Biochemist: The target is a bacterial thiamine-binding protein domain-containing protein: MALMQITVIPLGLASSSVGEYVADIELFLQKAGVACQLNDMGTVIQGKAAELFGLAARIHELPFNKGVRRVVTQIVLDDRRDQAVAIGDKVAAVRARLALAK

The starting minibinder is: SLISEVRRLRRATKGALRWVEGRGDESGDAKIVIKQLNLVIRAMDFVLENPDEVPDDEIRRAIRNARLALQLVKIVFINN

Structural biologist: All structures and binding effects here are computed predictions, untested by experiment.

Biochemist: What does p.Arg42Gln do in the binder?

Structural biologist: Arg42, on helix 2, has no stable target contact. The swap is predicted to be tolerated, but isn't kept. Glutamine makes no contact either, which probably explains the indifference.

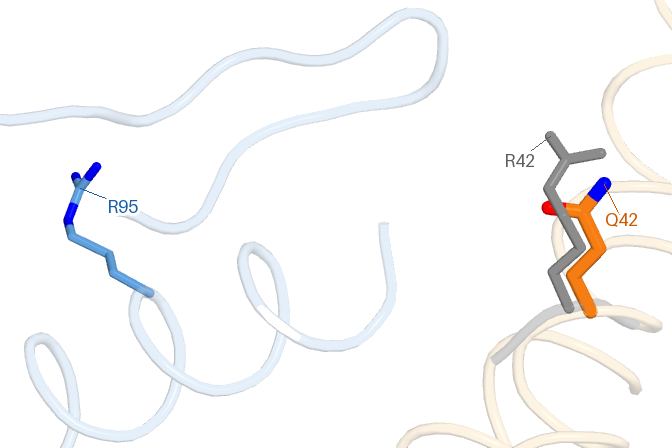
Binder swap p.Arg42Gln near target Arg95, with the old side chain gray, the new one orange and target residues blue. Throughout, dashed lines are the polar contacts of just the one model drawn; the text goes by what most predictions agree on, which may be fewer bonds.

Biochemist: And p.Arg64Met?

Structural biologist: Arg64, on helix 3, hydrogen-bonds to target Gln5 and rests against target Val76. The swap is predicted to improve binding and is kept. Methionine packs against both, suggesting that a flexible nonpolar chain suits this strand surface better than a charge.

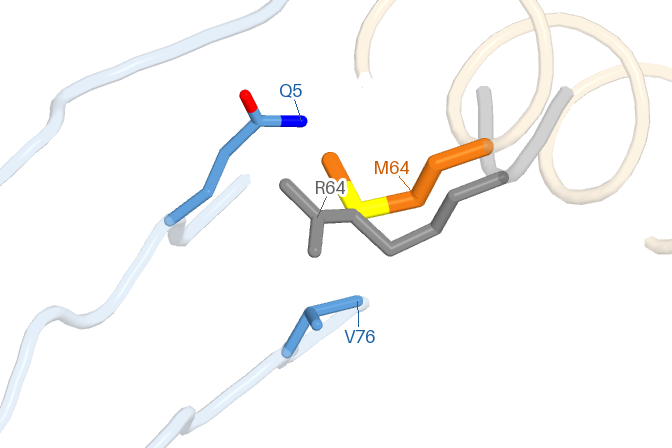
Swap p.Arg64Met with target Gln5 and Val76.

Biochemist: What about p.Gly28Ala + p.Gln36Tyr + p.Glu58Tyr?

Structural biologist: On helix 2, Gly28 grazes the target's Leu13–Ser16 loop, and Gln36 its Thr7, Ile9, Asp40 and Met41. Glu58, on helix 3, touches target Arg97. This mutant ranks better, becoming the best design so far. Ala28 meets target Leu13 and Ser15, Tyr36 covers target Thr7, Ile9 and Met41, and Tyr58 has no lasting partner. Fuller packing may help, though no swap is isolated.

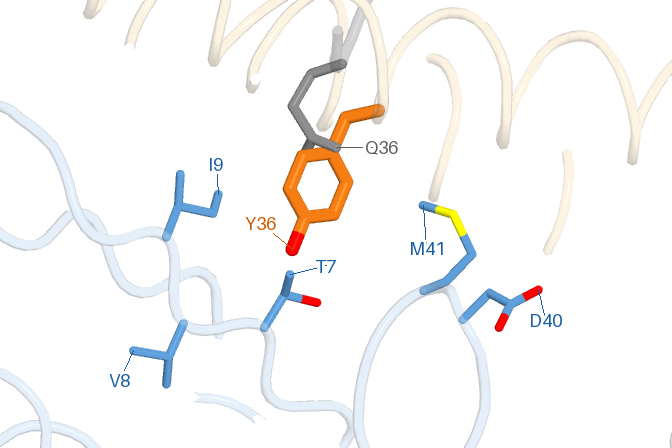
Swap p.Gln36Tyr with target Thr7, Ile9 and Met41.

Biochemist: Building on that, p.Tyr58Trp + p.Asn65Lys?

Structural biologist: Tyr58 is unengaged, while Asn65, on helix 3, hydrogen-bonds to target Gln5 and touches target Met41. Predicted affinity is far lower. Trp58 finds no partner, and Lys65 keeps the packing but loses the hydrogen bond, a plausible cause.

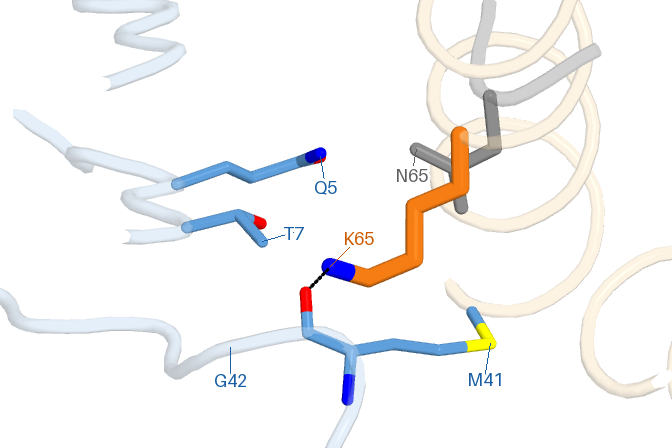
Swap p.Asn65Lys with target Gln5 and Met41.

Biochemist: How does p.Ile32Tyr + p.Leu68Phe fare?

Structural biologist: Ile32, on helix 2, contacts target Ser16 and Val18. Leu68, on helix 3, meets target Gln74 through packing and a backbone hydrogen bond. The mutant ranks far worse. Both rings reach target Ile9, that bond disappears, and binder Tyr36 loses target Thr7, suggesting crowding.

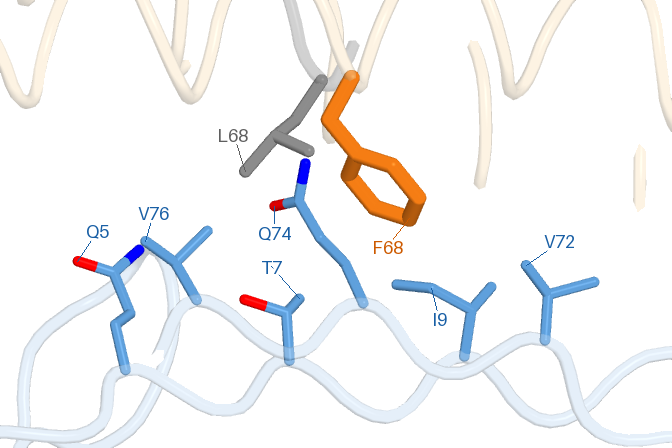
Swap p.Leu68Phe with target Thr7, Ile9, Val72 and Gln74.

Biochemist: And p.Tyr36Phe + p.Phe46Leu?

Structural biologist: Tyr36 covers target Thr7, Ile9 and Met41; Phe46, on helix 2, touches target Leu98. The pair is predicted to impair binding greatly. The binder shifts, Phe36 loses target Met41, and Leu46 disengages. The missing hydroxyl may matter, but either swap could be responsible.

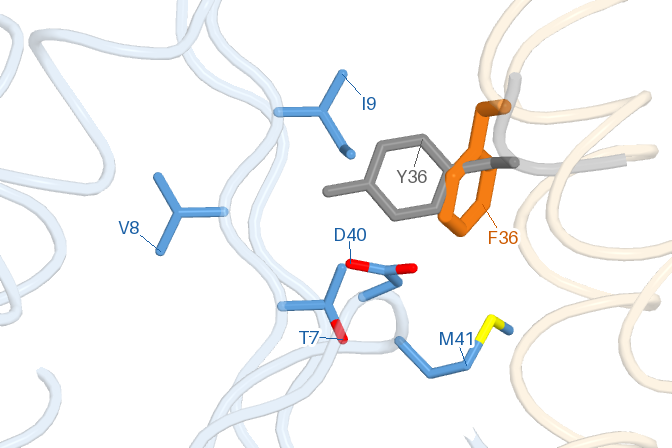
Swap p.Tyr36Phe with target Thr7, Ile9 and Met41.

Biochemist: What about p.Val76Leu?

Structural biologist: The binder's Val76, on helix 3, lies against target Leu11. Predicted affinity is lower. Leucine keeps that contact, but binder Tyr36 loses target Thr7, so the extra bulk may disturb packing elsewhere.

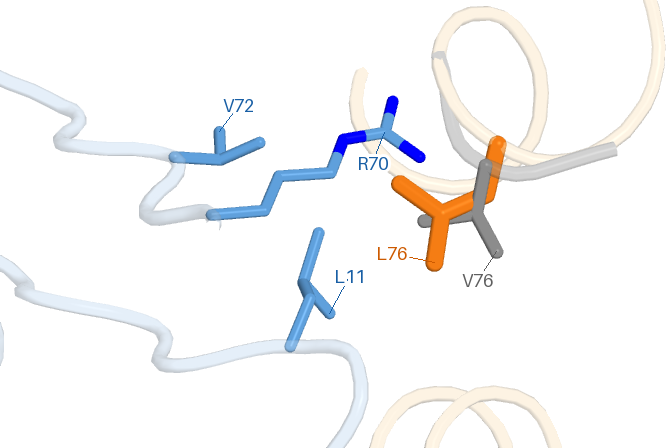
Swap p.Val76Leu with target Leu11, Arg70 and Val72.

Biochemist: And p.Thr13Ser + p.Tyr58Glu + p.Leu68Gln?

Structural biologist: Thr13, on helix 1, and Tyr58 lack stable contacts; Leu68 meets target Gln74. The mutant ranks about the same and isn't kept. Ser13 and Glu58 stay unengaged, while Gln68 preserves the packing and backbone bond, which apparently don't require leucine.

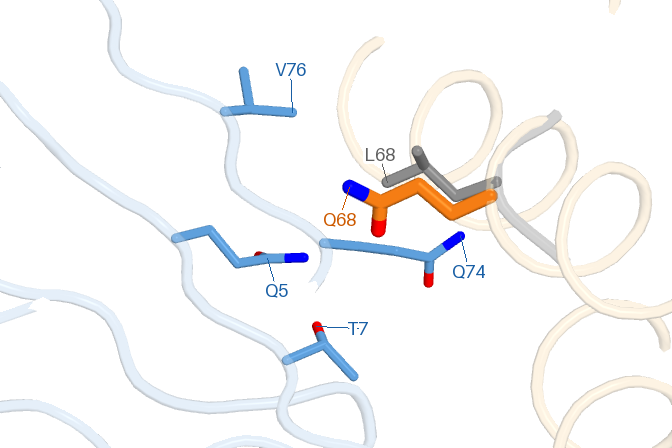
Swap p.Leu68Gln with target Thr7 and Gln74.

Biochemist: What happens with p.Ala12Ser + p.Tyr58Glu?

Structural biologist: Neither Ala12, on helix 1, nor Tyr58 holds the target. The pair is predicted to be tolerated, leaving the best design so far unchanged. Glu58 now touches target Val94 and Arg97, seemingly to little effect.

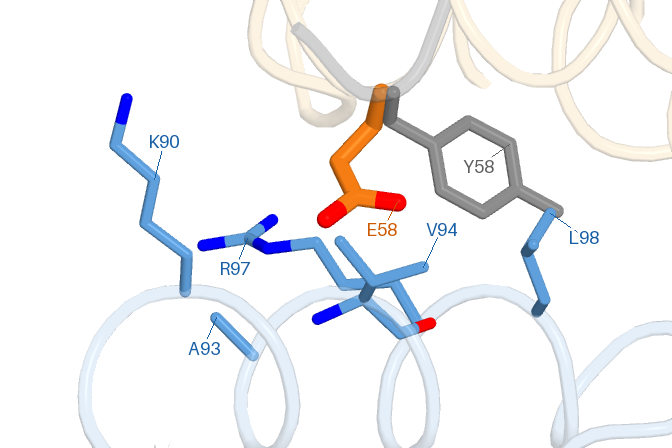
Swap p.Tyr58Glu with target Val94 and Arg97.

Biochemist: And p.Asp29Glu + p.Lys31Glu + p.Tyr36Asn?

Structural biologist: On helix 2, Asp29 touches target Leu11 and hydrogen-bonds to the target's Gly12 backbone, Lys31 meets target Ser16, and Tyr36 covers the patch around target Ile9. This ranks worse. The binder moves, Glu29 retains its partners, Glu31 meets target Val18, and Asn36 loses contact. Removing the ring plausibly contributes.

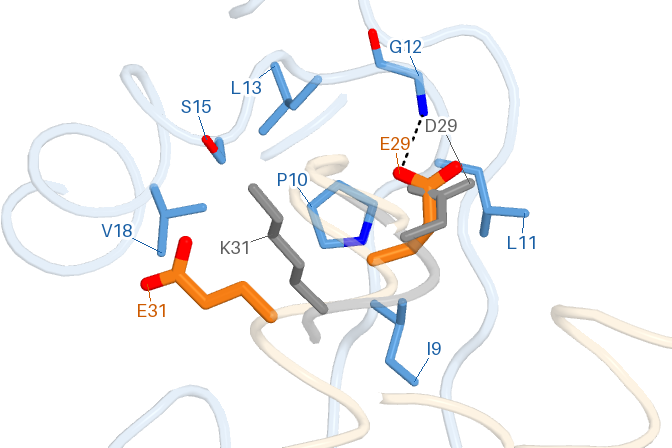
Swaps p.Asp29Glu + p.Lys31Glu with target Leu11, Gly12 and Val18.

Biochemist: What about p.Asp29Glu + p.Glu53Arg?

Structural biologist: Asp29 holds target Leu11 and Gly12, and Glu53, in a binder loop, forms a salt bridge with target Arg97. The pair is predicted to be very damaging. Glu29 keeps its contacts, but Arg53 only brushes that arginine and the binder shifts. Charge repulsion or the longer Glu29 could be responsible.

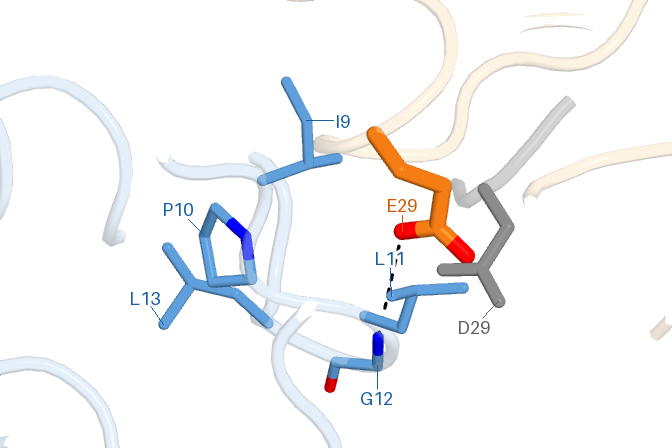
Swap p.Asp29Glu with target Leu11 and Gly12.

Biochemist: And p.Phe46Asp + p.Leu68Ile?

Structural biologist: Phe46 touches target Leu98, and Leu68 target Gln74. Predicted affinity is higher, making this the best design so far. Asp46 is unengaged, while Ile68 keeps the backbone bond and packs against target Thr7 and Met41. Binder Asn65 gains a hydrogen bond to target Asn39, and binder Ala69 meets target Met41. Isoleucine's shape may fit better, although the swaps aren't separated.

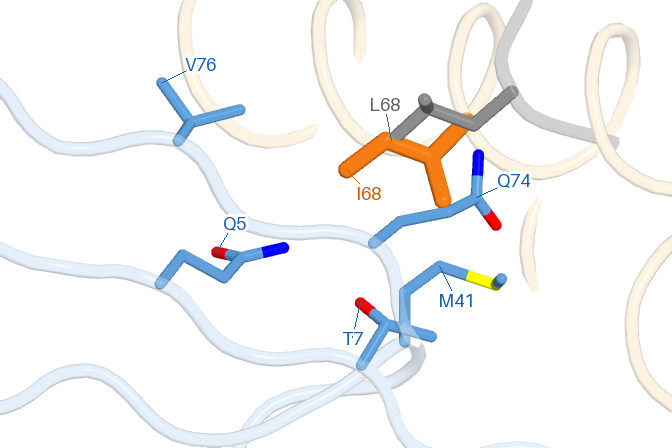
Swap p.Leu68Ile with target Thr7, Met41 and Gln74.

Biochemist: From there, p.Ala43Ile + p.Val76Tyr?

Structural biologist: Ala43, on helix 2, skims target Asp40, and binder Val76 touches target Leu11. The mutant ranks far worse. It has no reliably modeled placement, so crowding by the larger side chains is only a guess.

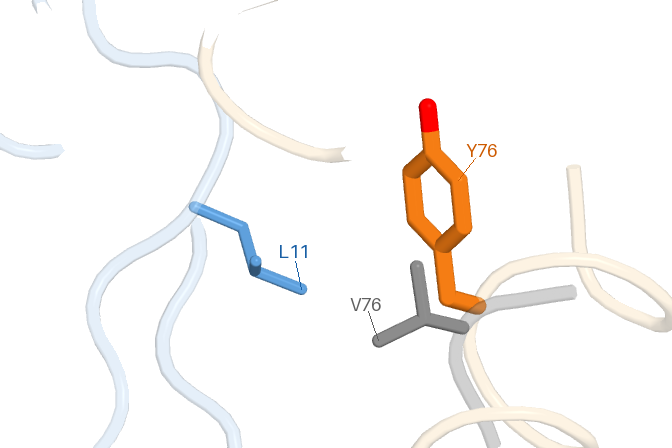
Swap p.Val76Tyr with target Leu11.

Biochemist: What does p.Glu53Tyr do?

Structural biologist: In the best design so far, Glu53 no longer has a stable partner. Predicted affinity is about unchanged, and the swap isn't kept. Tyrosine also finds none, suggesting this loop position now contributes little.

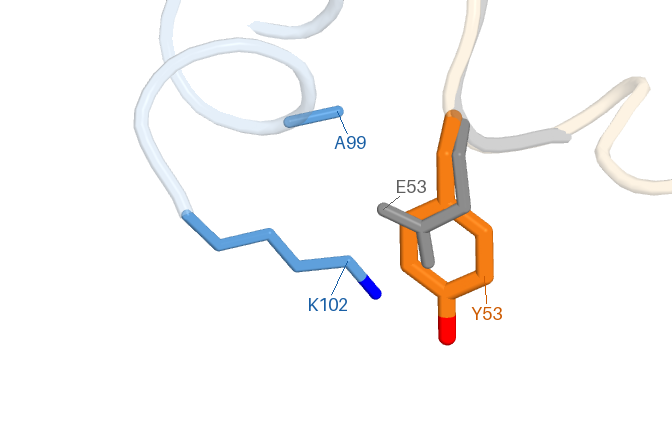
Swap p.Glu53Tyr with target Ala99 and Lys102, the old binder overlaid on the new pose.

Biochemist: And p.Gln71His + p.Leu72Gln?

Structural biologist: On helix 3, Gln71 grazes target Gln74, and Leu72 sits against target Ile9 and Val72. Predicted affinity is much lower. The binder shifts, both new residues engage target Gln74, and Gln72 loses target Val72. Its new hydrogen bond probably cannot repay placing a polar group on a hydrophobic patch.

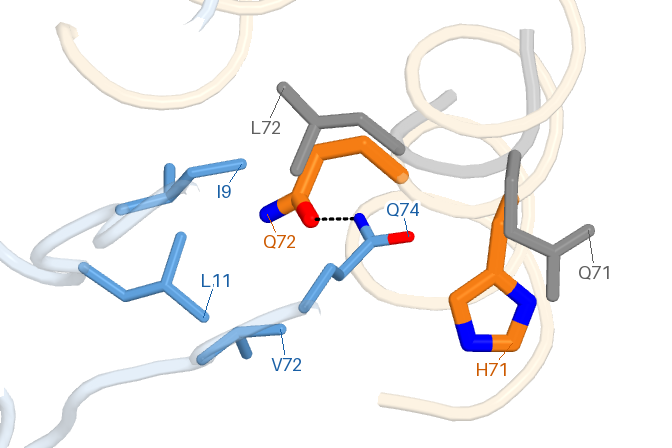
Swaps p.Gln71His + p.Leu72Gln with target Ile9, Val72 and Gln74.

Biochemist: How about p.Asp29Tyr + p.Tyr58Trp + p.Met64Phe?

Structural biologist: Asp29 holds target Leu11 and Gly12, Tyr58 now touches target Arg95, and Met64 meets target Gln5 and Val76. These swaps are predicted to impair binding severely. No dependable pose emerges, so contacts cannot explain why.

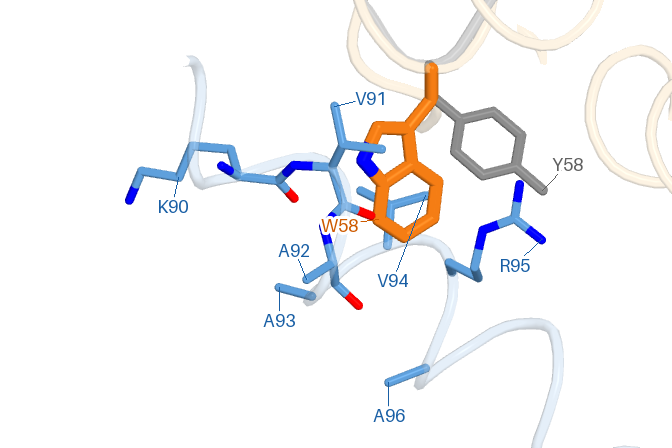
Swap p.Tyr58Trp with target Val94 and Arg95, the mutant overlaid on the earlier design's pose.

Biochemist: And p.Ala28Thr + p.Ile68Val + p.Ile75Phe?

Structural biologist: Ala28 touches target Ser15, Ile68 packs against target Thr7 and Met41, and Ile75, on helix 3, meets target Val72. This ranks far worse. Thr28 and Phe75 add hydrogen bonds involving backbone atoms, but the binder shifts and Val68 loses both packing partners, which may outweigh those gains.

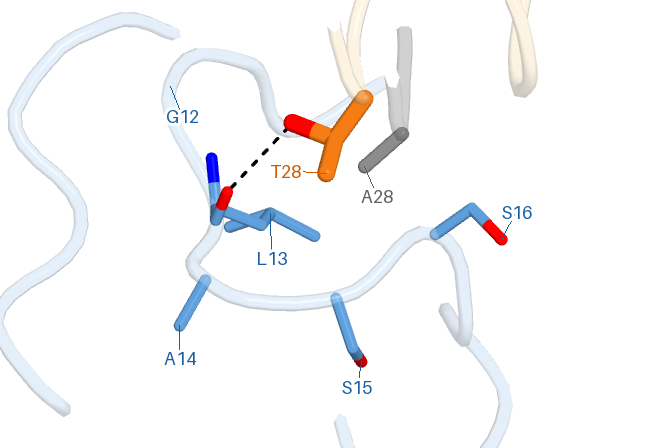
Swap p.Ala28Thr with target Leu13, Ser15 and Ser16.

Biochemist: What about p.Tyr36Arg?

Structural biologist: Tyr36 now lies against target Ile9, Val18 and Met41. The swap is predicted to be damaging. Arginine hydrogen-bonds to the target's Asp40 backbone but abandons target Ile9 and Val18 as the binder moves. That nonpolar surface seems to prefer tyrosine.

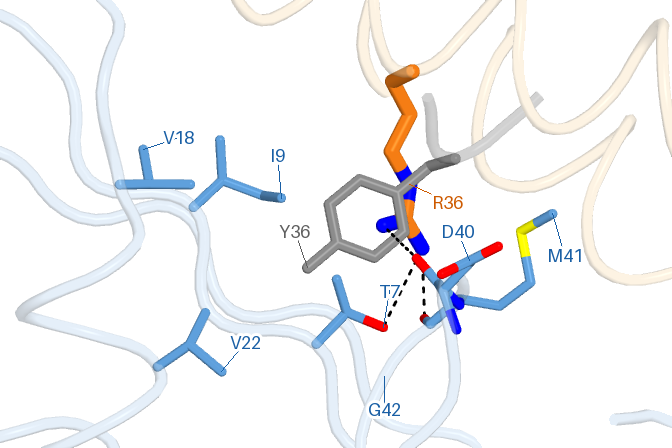
Swap p.Tyr36Arg with target Ile9, Val18, Asp40 and Met41.

Biochemist: And p.Arg61Asn?

Structural biologist: Arg61, on helix 3, hydrogen-bonds to target Gln5. The mutant ranks worse. Asparagine loses that contact, probably being too short, and the binder shifts, breaking its Asn65 bond to target Asn39.

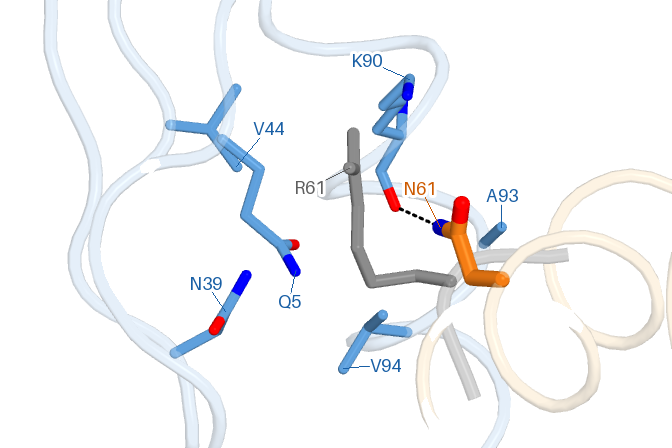
Swap p.Arg61Asn with target Gln5 and Asn39.

Biochemist: Which design is best overall?

Structural biologist: The one carrying p.Gly28Ala + p.Gln36Tyr + p.Phe46Asp + p.Glu58Tyr + p.Arg64Met + p.Leu68Ile. It ranks far better than the start, with a confidently predicted interface: SLISEVRRLRRATKGALRWVEGRGDESADAKIVIKYLNLVIRAMDDVLENPDEVPDDYIRRAIMNARIALQLVKIVFINN

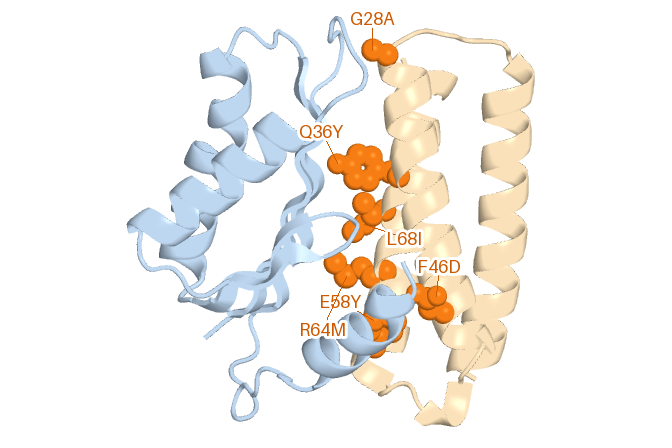
The final complex, with the target pale blue, the binder pale orange and side chains changed from the start as orange spheres.

Biochemist: So what does this target want from a binder?

Structural biologist: The predictions favor closely fitted packing from helices 2 and 3. Binder Tyr36, Ile68 and Leu72 cover the surface around target Thr7, Ile9 and Met41, while binder Ala28, Ile32 and Val76 meet the target's Leu11–Ser16 loop. Methionine suits binder position 64. Around this core, the favored design keeps hydrogen bonds from Asp29 to the target's Gly12 backbone, and from Arg61 and Asn65 to target Gln5.

Single swaps support binder Tyr36, Arg61, Met64 and Val76, and argue against arginine at 36, shortening 61 or enlarging 76. Less certainly, combined swaps disfavor aromatic rings at binder positions 32 and 68, lysine at 65 and a polar residue at 72. Positions 12, 13 and 42 appear permissive. Overall, the predictions favor preserving snug nonpolar contacts over trading them for extra hydrogen bonds.